Student: The site on this XRE family transcriptional regulator from Pseudomonadota features a phenylalanine on a loop, beside an arginine-rich helix.

The target's sequence is: MKSKPNYHDIFCQRLKQARLAKGLSQKQLGIEAGIDEFVASPRINRYERGVHEANTETIQLLADALGVPLAYFYTADNELAELILAFQALSSEDKPEVLALVKSRAERPRQA

The starting minibinder's is: SLEERKERERAEVAARLRRDHAGERAENARNGESQEEVDRSFENGMKAMEESLDKKYAELAAQ

Computed backbone of the complex, before any changes:
Amino acid sequence: MKSKPNYHDIFCQRLKQARLAKGLSQKQLGIEAGIDEFVASPRINRYERGVHEANTETIQLLADALGVPLAYFYTADNELAELILAFQALSSEDKPEVLALVKSRAERPRQA
Amino acid sequence: SLEERKERERAEVAARLRRDHAGERAENARNGESQEEVDRSFENGMKAMEESLDKKYAELAAQ
Repeated sequence: MKSKPNYHDIFCQRLKQARLAKGLSQKQLGIEAGIDEFVASPRINRYERGVHEANTETIQLLADALGVPLAYFYTADNELAELILAFQALSSEDKPEVLALVKSRAERPRQA
Repeated sequence: SLEERKERERAEVAARLRRDHAGERAENARNGESQEEVDRSFENGMKAMEESLDKKYAELAAQ
């Protein structure tokens, strides 16, 4: 049986990666997520260090501030996480085409 | 007056900080974590807010 992913660590990693990708400091992210400027930085720092777990409402606010889907934070597979972000960024015209391609390729017989 | 404006602003920010602190303590309690870092961050944030307002209103009074 494969080892279970540590979703606490995955959340912390994804949170930090998304913040850095958007070019935000911990303070800036906290402010964007509705945390008061005087405590924003240490609070985001604790979330990223994994010493404090955010509640669901806070996690959604962080996702909104970062422009990522909530699911991204809990996607253990790195390629799937990257696909989630890329798919979100596609135009409304491209999404159906990319989805159809992915589904078509998923129906191909597996090769040994 | 500047003093009345300063006190009103202080009360507003303090109220926000206290609400945020209470919320963070509730989150931390669900995780079974010590409240020490949360409480220290709140106290440091209150101090920083007081210093920020003192500086702001000192500059305004000097104009």

How are its variants judged?

Tutor: Every structure and outcome is computed by a model, with nothing measured in a lab. Each variant is compared with the template, the best design so far. Mutations are always in the binder, which has two helices joined by a loop.

Student: N28 on helix 1 rests against target H52, and M49 on helix 2 against that phenylalanine, F38. What do N28→E and M49→R do?

Tutor: The variant ranks far lower, and the model cannot place it reliably. A charge may suit F38's ring poorly, but either mutation could be responsible.

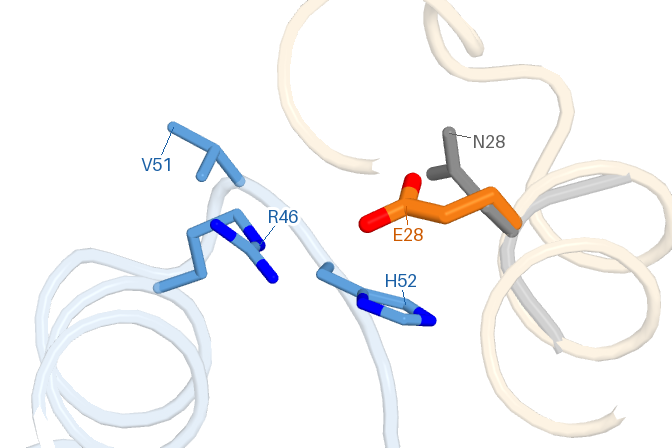
N28→E overlaid on the template's pose near target R46, V51 and H52, with the old side chain gray, the new orange and target residues blue. The close-ups each come from a single predicted structure, whose polar contacts are dashed; the text counts only contacts that most of the models share.

Student: R30 grazes target N55, while E37 forms a salt bridge with target R49. What about R30→L with E37→P?

Tutor: That pair scores below the template, with no dependable pose. Proline removes the bridge and may distort helix 2, though its effect isn't isolated.

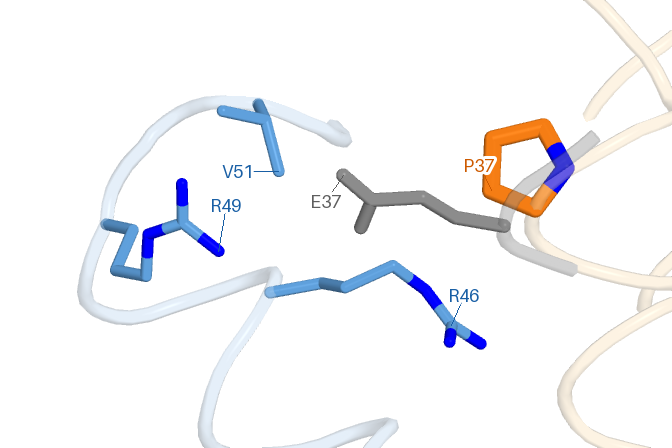
E37→P near target R46, R49 and V51.

Student: And L17→F with E24→G, in helix 1? L17 lies against target D36 and V39; E24 touches target R43, bridges to R46 and hydrogen-bonds to H52.

Tutor: By the model, this variant is far less likely to bind, and its placement is uncertain. Glycine strips away a well-connected side chain and phenylalanine may crowd its neighbors, so both are suspects.

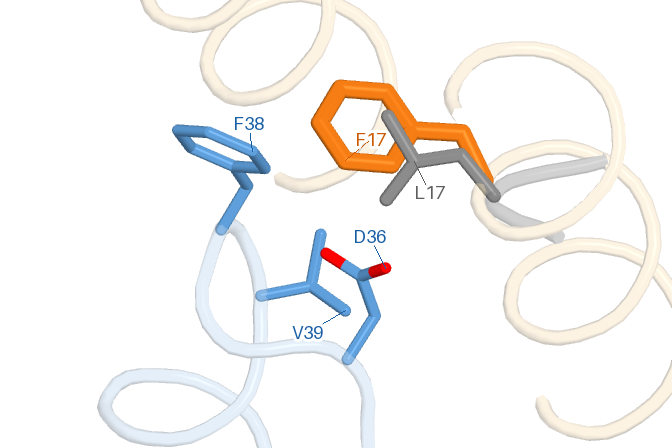
L17→F overlaid on the template's pose near target D36, F38 and V39.

Student: S41 in helix 2 touches target P42 and hydrogen-bonds to R46. How does S41→D fare?

Tutor: It ranks far higher and becomes the template. Aspartate keeps the P42 contact and forms a salt bridge with R46. Binder E24 gains a bridge to target R43, while E24 and E27 lose some contact with target H52. Better charge pairing with the arginines probably helps in this setting.

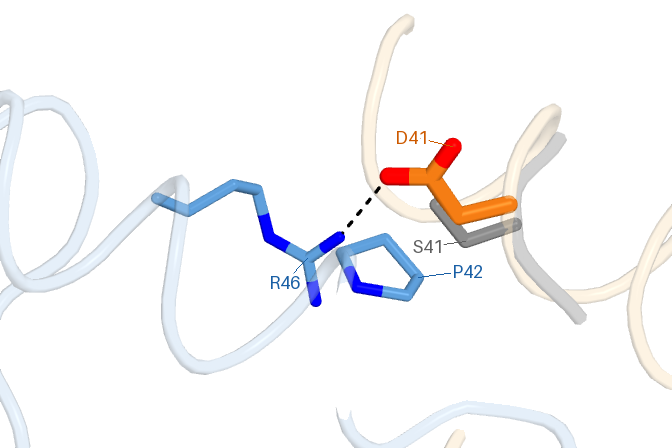
S41→D beside target P42 and R46.

Student: E37 and D41 now pair with target R49 and R46, respectively. What follows from E37→R plus D41→N?

Tutor: The pair underperforms badly in silico, yielding no trustworthy pose. Removing acids and adding a positive charge near arginines plausibly turns attraction into repulsion.

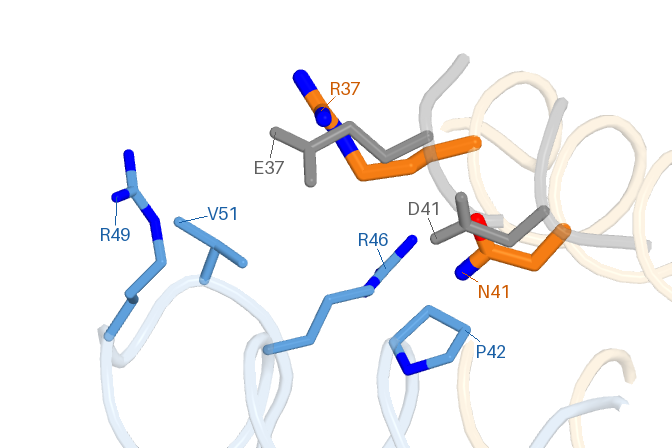
D41→N and E37→R near target P42, R46, R49 and V51.

Student: What about L17→K alone, where leucine meets target D36 and V39?

Tutor: It is expected to reduce affinity sharply, and no reliable arrangement emerges. Although lysine could in principle pair with D36, the position seems to need nonpolar contact with V39.

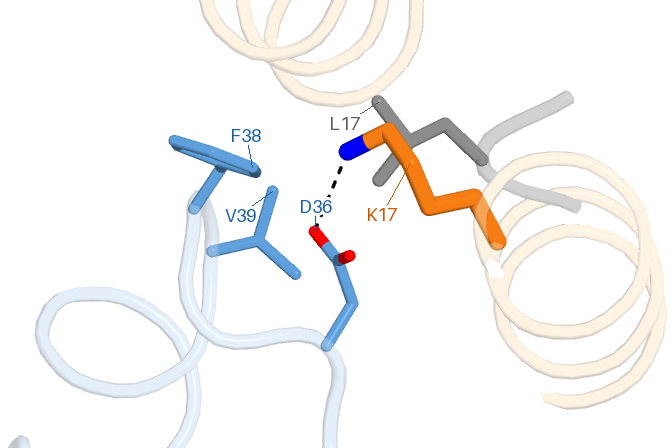
L17→K near target D36, F38 and V39.

Student: D20 in helix 1 makes a salt bridge with target R43. What does D20→W do?

Tutor: It scores far below the template. Tryptophan lies against target I35 and R43 without the bridge, and binder N28 loses its packing against target H52. A bulky ring is probably a poor substitute for polar bonding here.

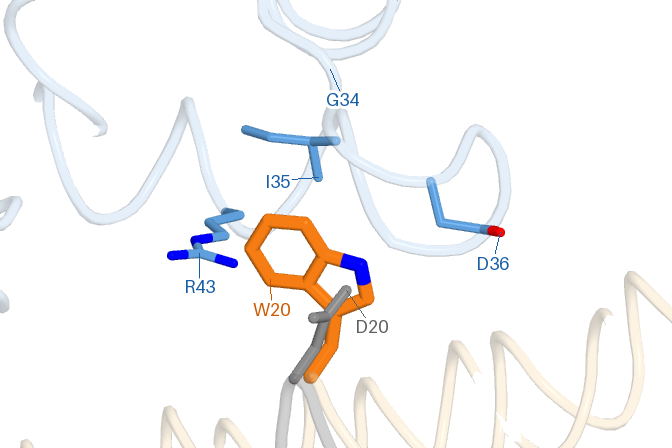
D20→W among target G34, I35, D36 and R43.

Student: And D41→F, replacing the aspartate that touches target P42 and bridges to R46?

Tutor: That ranks far lower. The ring reaches both residues but offers R46 neither a salt bridge nor a hydrogen bond, which likely explains the drop.

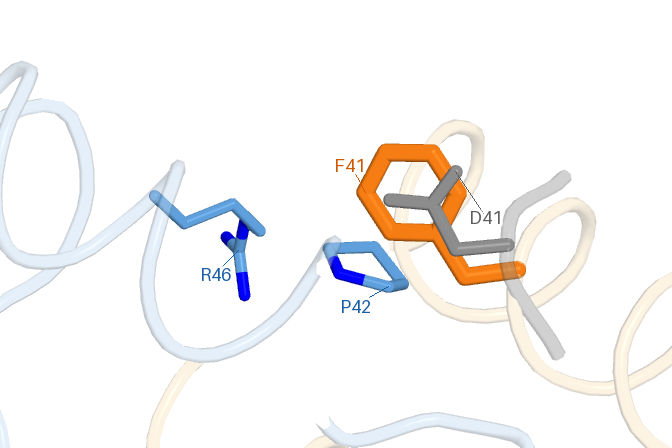
D41→F beside target P42 and R46.

Student: Suppose that same aspartate changes by D41→E, along with A29→E at a helix 1 position with no steady target contact?

Tutor: The ranking hardly moves, so the template stays. E29 makes no lasting contact, and E41 still touches target P42 and bridges to R46. A longer acid appears acceptable.

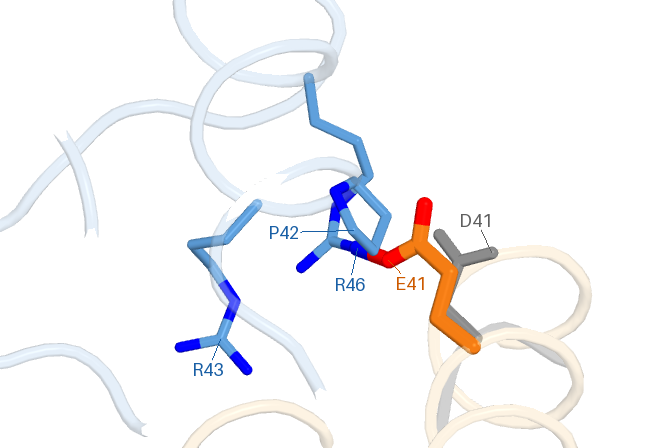
D41→E near target P42, R43 and R46.

Student: What of D20→F with A48→M? D20 pairs with target R43, and A48 in helix 2 just brushes target F38.

Tutor: Binding is less likely, by the model. F20 contacts target I35, V39 and R43 but loses the bridge, while M48 still only brushes F38. The ring is the likelier cause, given the tryptophan result.

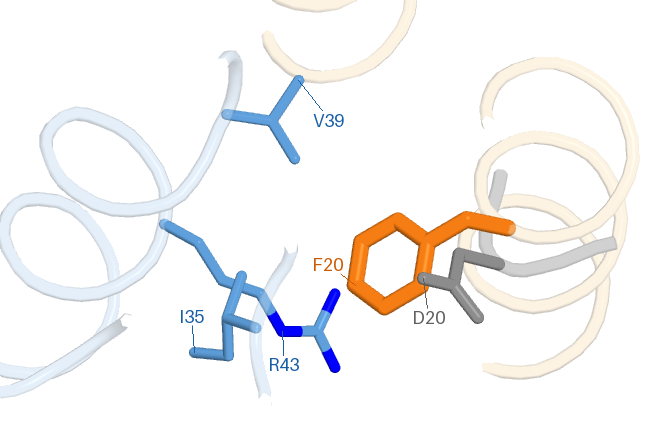
D20→F near target I35, V39 and R43.

Student: Loop residue E33 hydrogen-bonds to target H52 and sits near target E53. What if E33→Q comes with D20→Q, at the bridge to target R43?

Tutor: This variant outperforms the template in silico and replaces it. Q20 touches target I35 and hydrogen-bonds to the backbone of G34 and D36. Q33 lies against target H52 and E53, bonding to E53's backbone, and binder E27 gains contacts with target A54 and N55's backbone. Backbone bonding and relief of the repulsion between glutamates may both help, but the credit can't be divided.

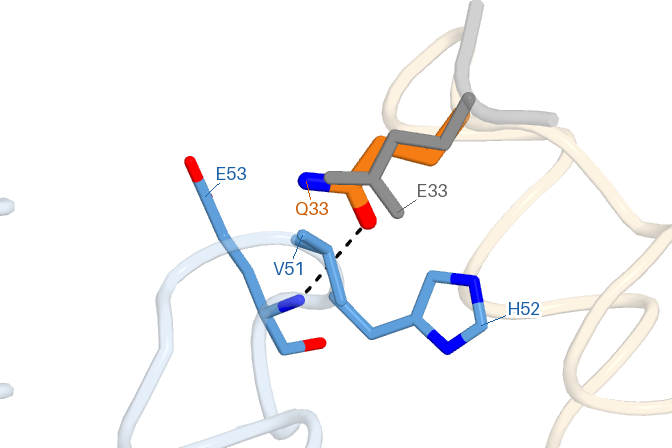
E33→Q beside target V51, H52 and E53.

Student: With Q33 on target H52 and E53, and helix 2's G45 barely reaching target F38 and V39, how do Q33→L and G45→S fare?

Tutor: They score far below the template, and the pose is unresolved. Leucine's side chain cannot hydrogen-bond, and serine may crowd the target's loop; either could matter.

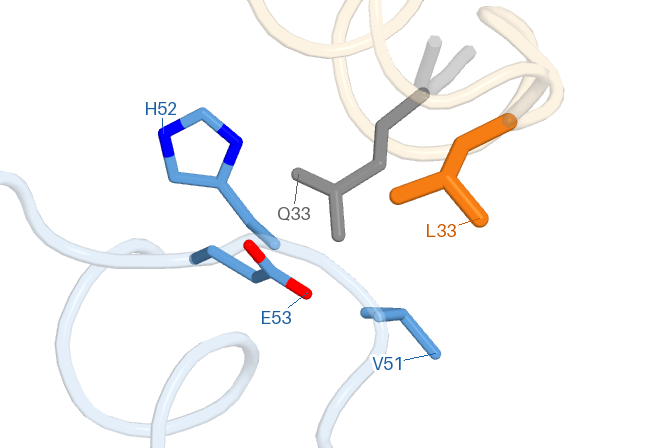
Q33→L near target V51, H52 and E53.

Student: And E27→N with M49→I? E27 in helix 1 touches target A54 and hydrogen-bonds to N55, while M49 leans on target F38.

Tutor: A large reduction in affinity is expected. N27 bonds to target E53's backbone and merely touches N55, while I49 still meets F38. Shorter reach at 27 or a branched side chain at 49 might be to blame.

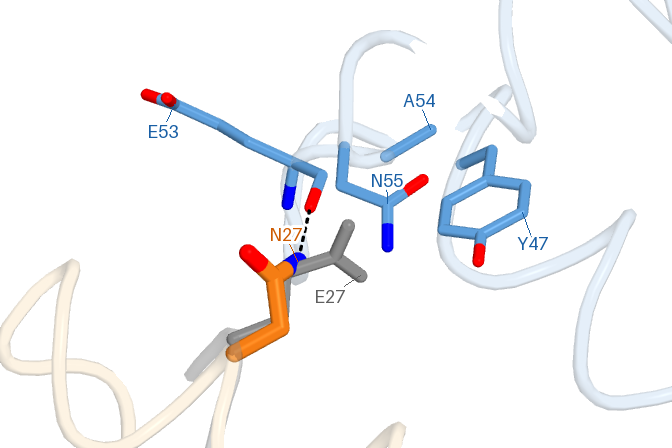
E27→N near target Y47, E53, A54 and N55.

Student: R18 in helix 1 has no consistent target contact. What does R18→H do?

Tutor: It scores about level and isn't kept. Histidine makes no steady contact either, presumably leaving the interface undisturbed.

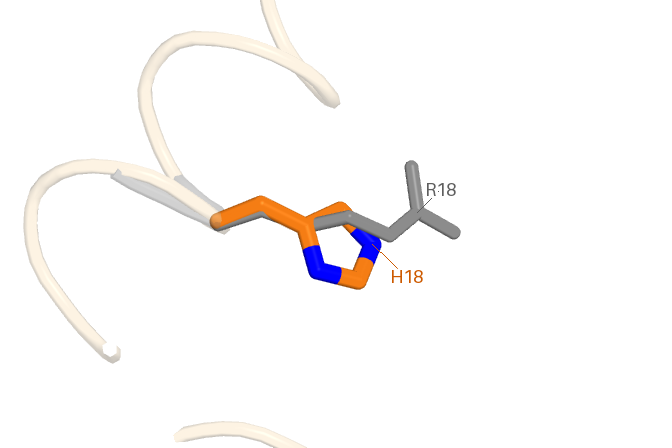
R18→H, with no target residue close enough to draw.

Student: What about G45→P, at the glycine skimming target F38 and V39?

Tutor: The model finds binding far less likely and settles on no pose. Proline may kink helix 2 or take up room the target needs.

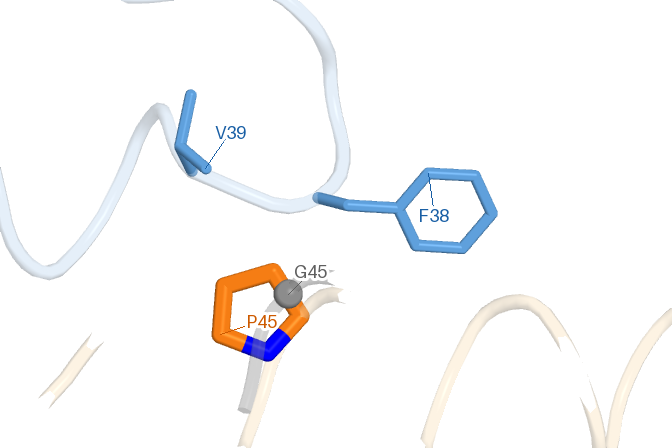
G45→P near target F38 and V39.

Student: And Q33→Y, where glutamine touches target H52 and bonds to E53's backbone?

Tutor: It ranks about the same, so glutamine stays. Tyrosine spreads across target V51, H52 and E53 and hydrogen-bonds to E53, suggesting room for a larger neutral, polar group.

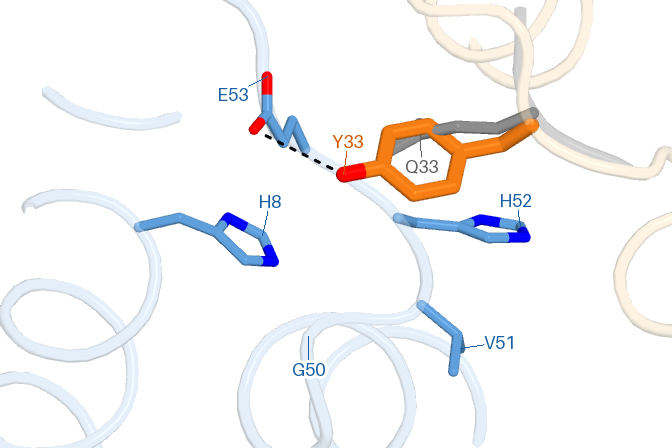
Q33→Y with target H8, G50, V51, H52 and E53.

Student: N28 now touches and hydrogen-bonds to target H52. How does N28→H compare?

Tutor: It underperforms in silico. Histidine makes the same kinds of contact, so they don't explain the drop.

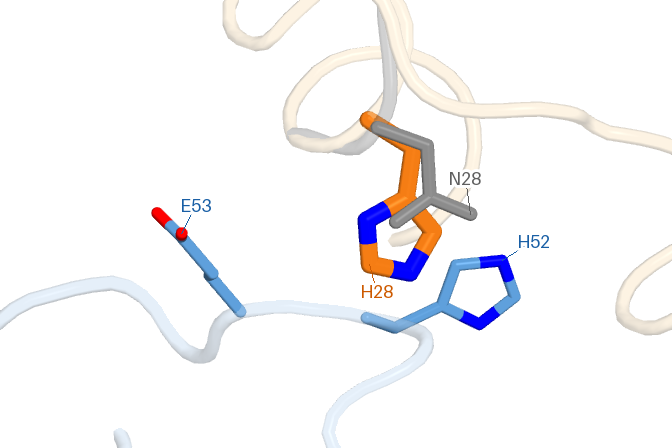
N28→H beside target H52 and E53.

Student: What about A62→Q, at the end of helix 2, with no stable target contact?

Tutor: Predicted affinity is essentially unchanged, and alanine stays. Glutamine finds no steady partner on the target either.

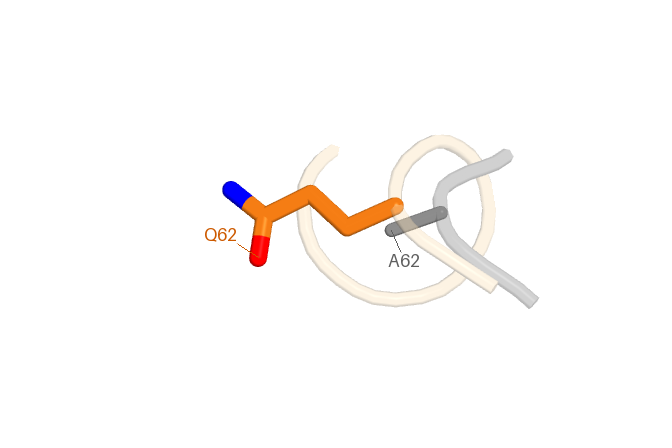
A62→Q, with no target residue near enough to show.

Student: And D41→S, restoring serine where aspartate touches target P42 and bridges to R46?

Tutor: It scores on a par with the template, which keeps D41. Serine touches P42 and hydrogen-bonds to R46. Aspartate's large earlier advantage thus depends on context; perhaps the contacts gained with Q20 and Q33 make its charge dispensable.

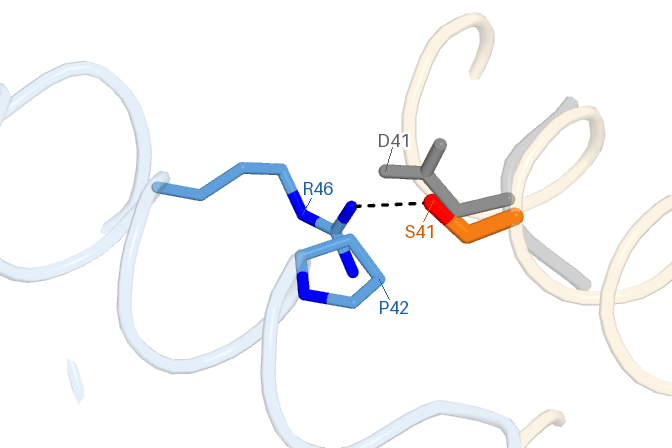
D41→S beside target P42 and R46.

Student: Which design is best overall?

Tutor: The one carrying D20→Q, E33→Q and S41→D. It ranks far above the start, with a confidently predicted interface.

Its sequence is: SLEERKERERAEVAARLRRQHAGERAENARNGQSQEEVDRDFENGMKAMEESLDKKYAELAAQ

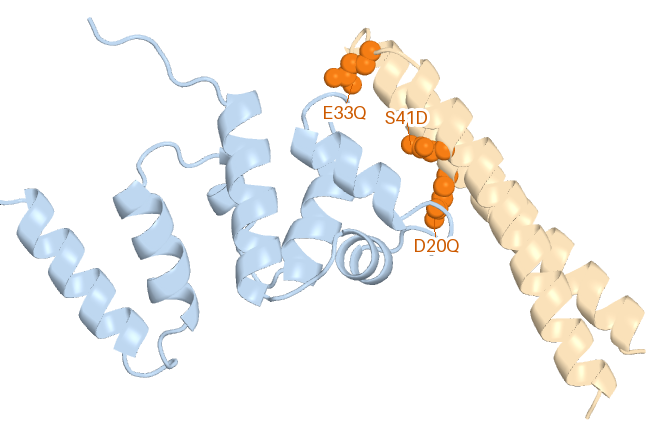
The final complex, with the target pale blue, the binder pale orange and side chains differing from the start as orange spheres.

Student: What does this target want from a binder?

Tutor: The predictions favor acids facing its arginines: binder E24 at target R43 and R46, E37 at R49, and D41 at R46. Glutamate also appears to serve at 41, as does serine once both glutamines are present.

Along the target's loops, they favor hydrogen bonding: binder Q20 to the backbone of G34 and D36, E27 to N55, N28 to H52, and glutamine or tyrosine at 33 to E53. Binder V13, L17 and M49 supply nonpolar contact around target F38 and V39, though only L17 is probed alone.

They disfavor aromatic rings at binder positions 20 and 41, lysine at 17, histidine at 28 and proline within helix 2. Judging only from paired mutations, it also seems safer to retain E24, E27, G45 and M49, and to keep positive charge away from the target's arginines.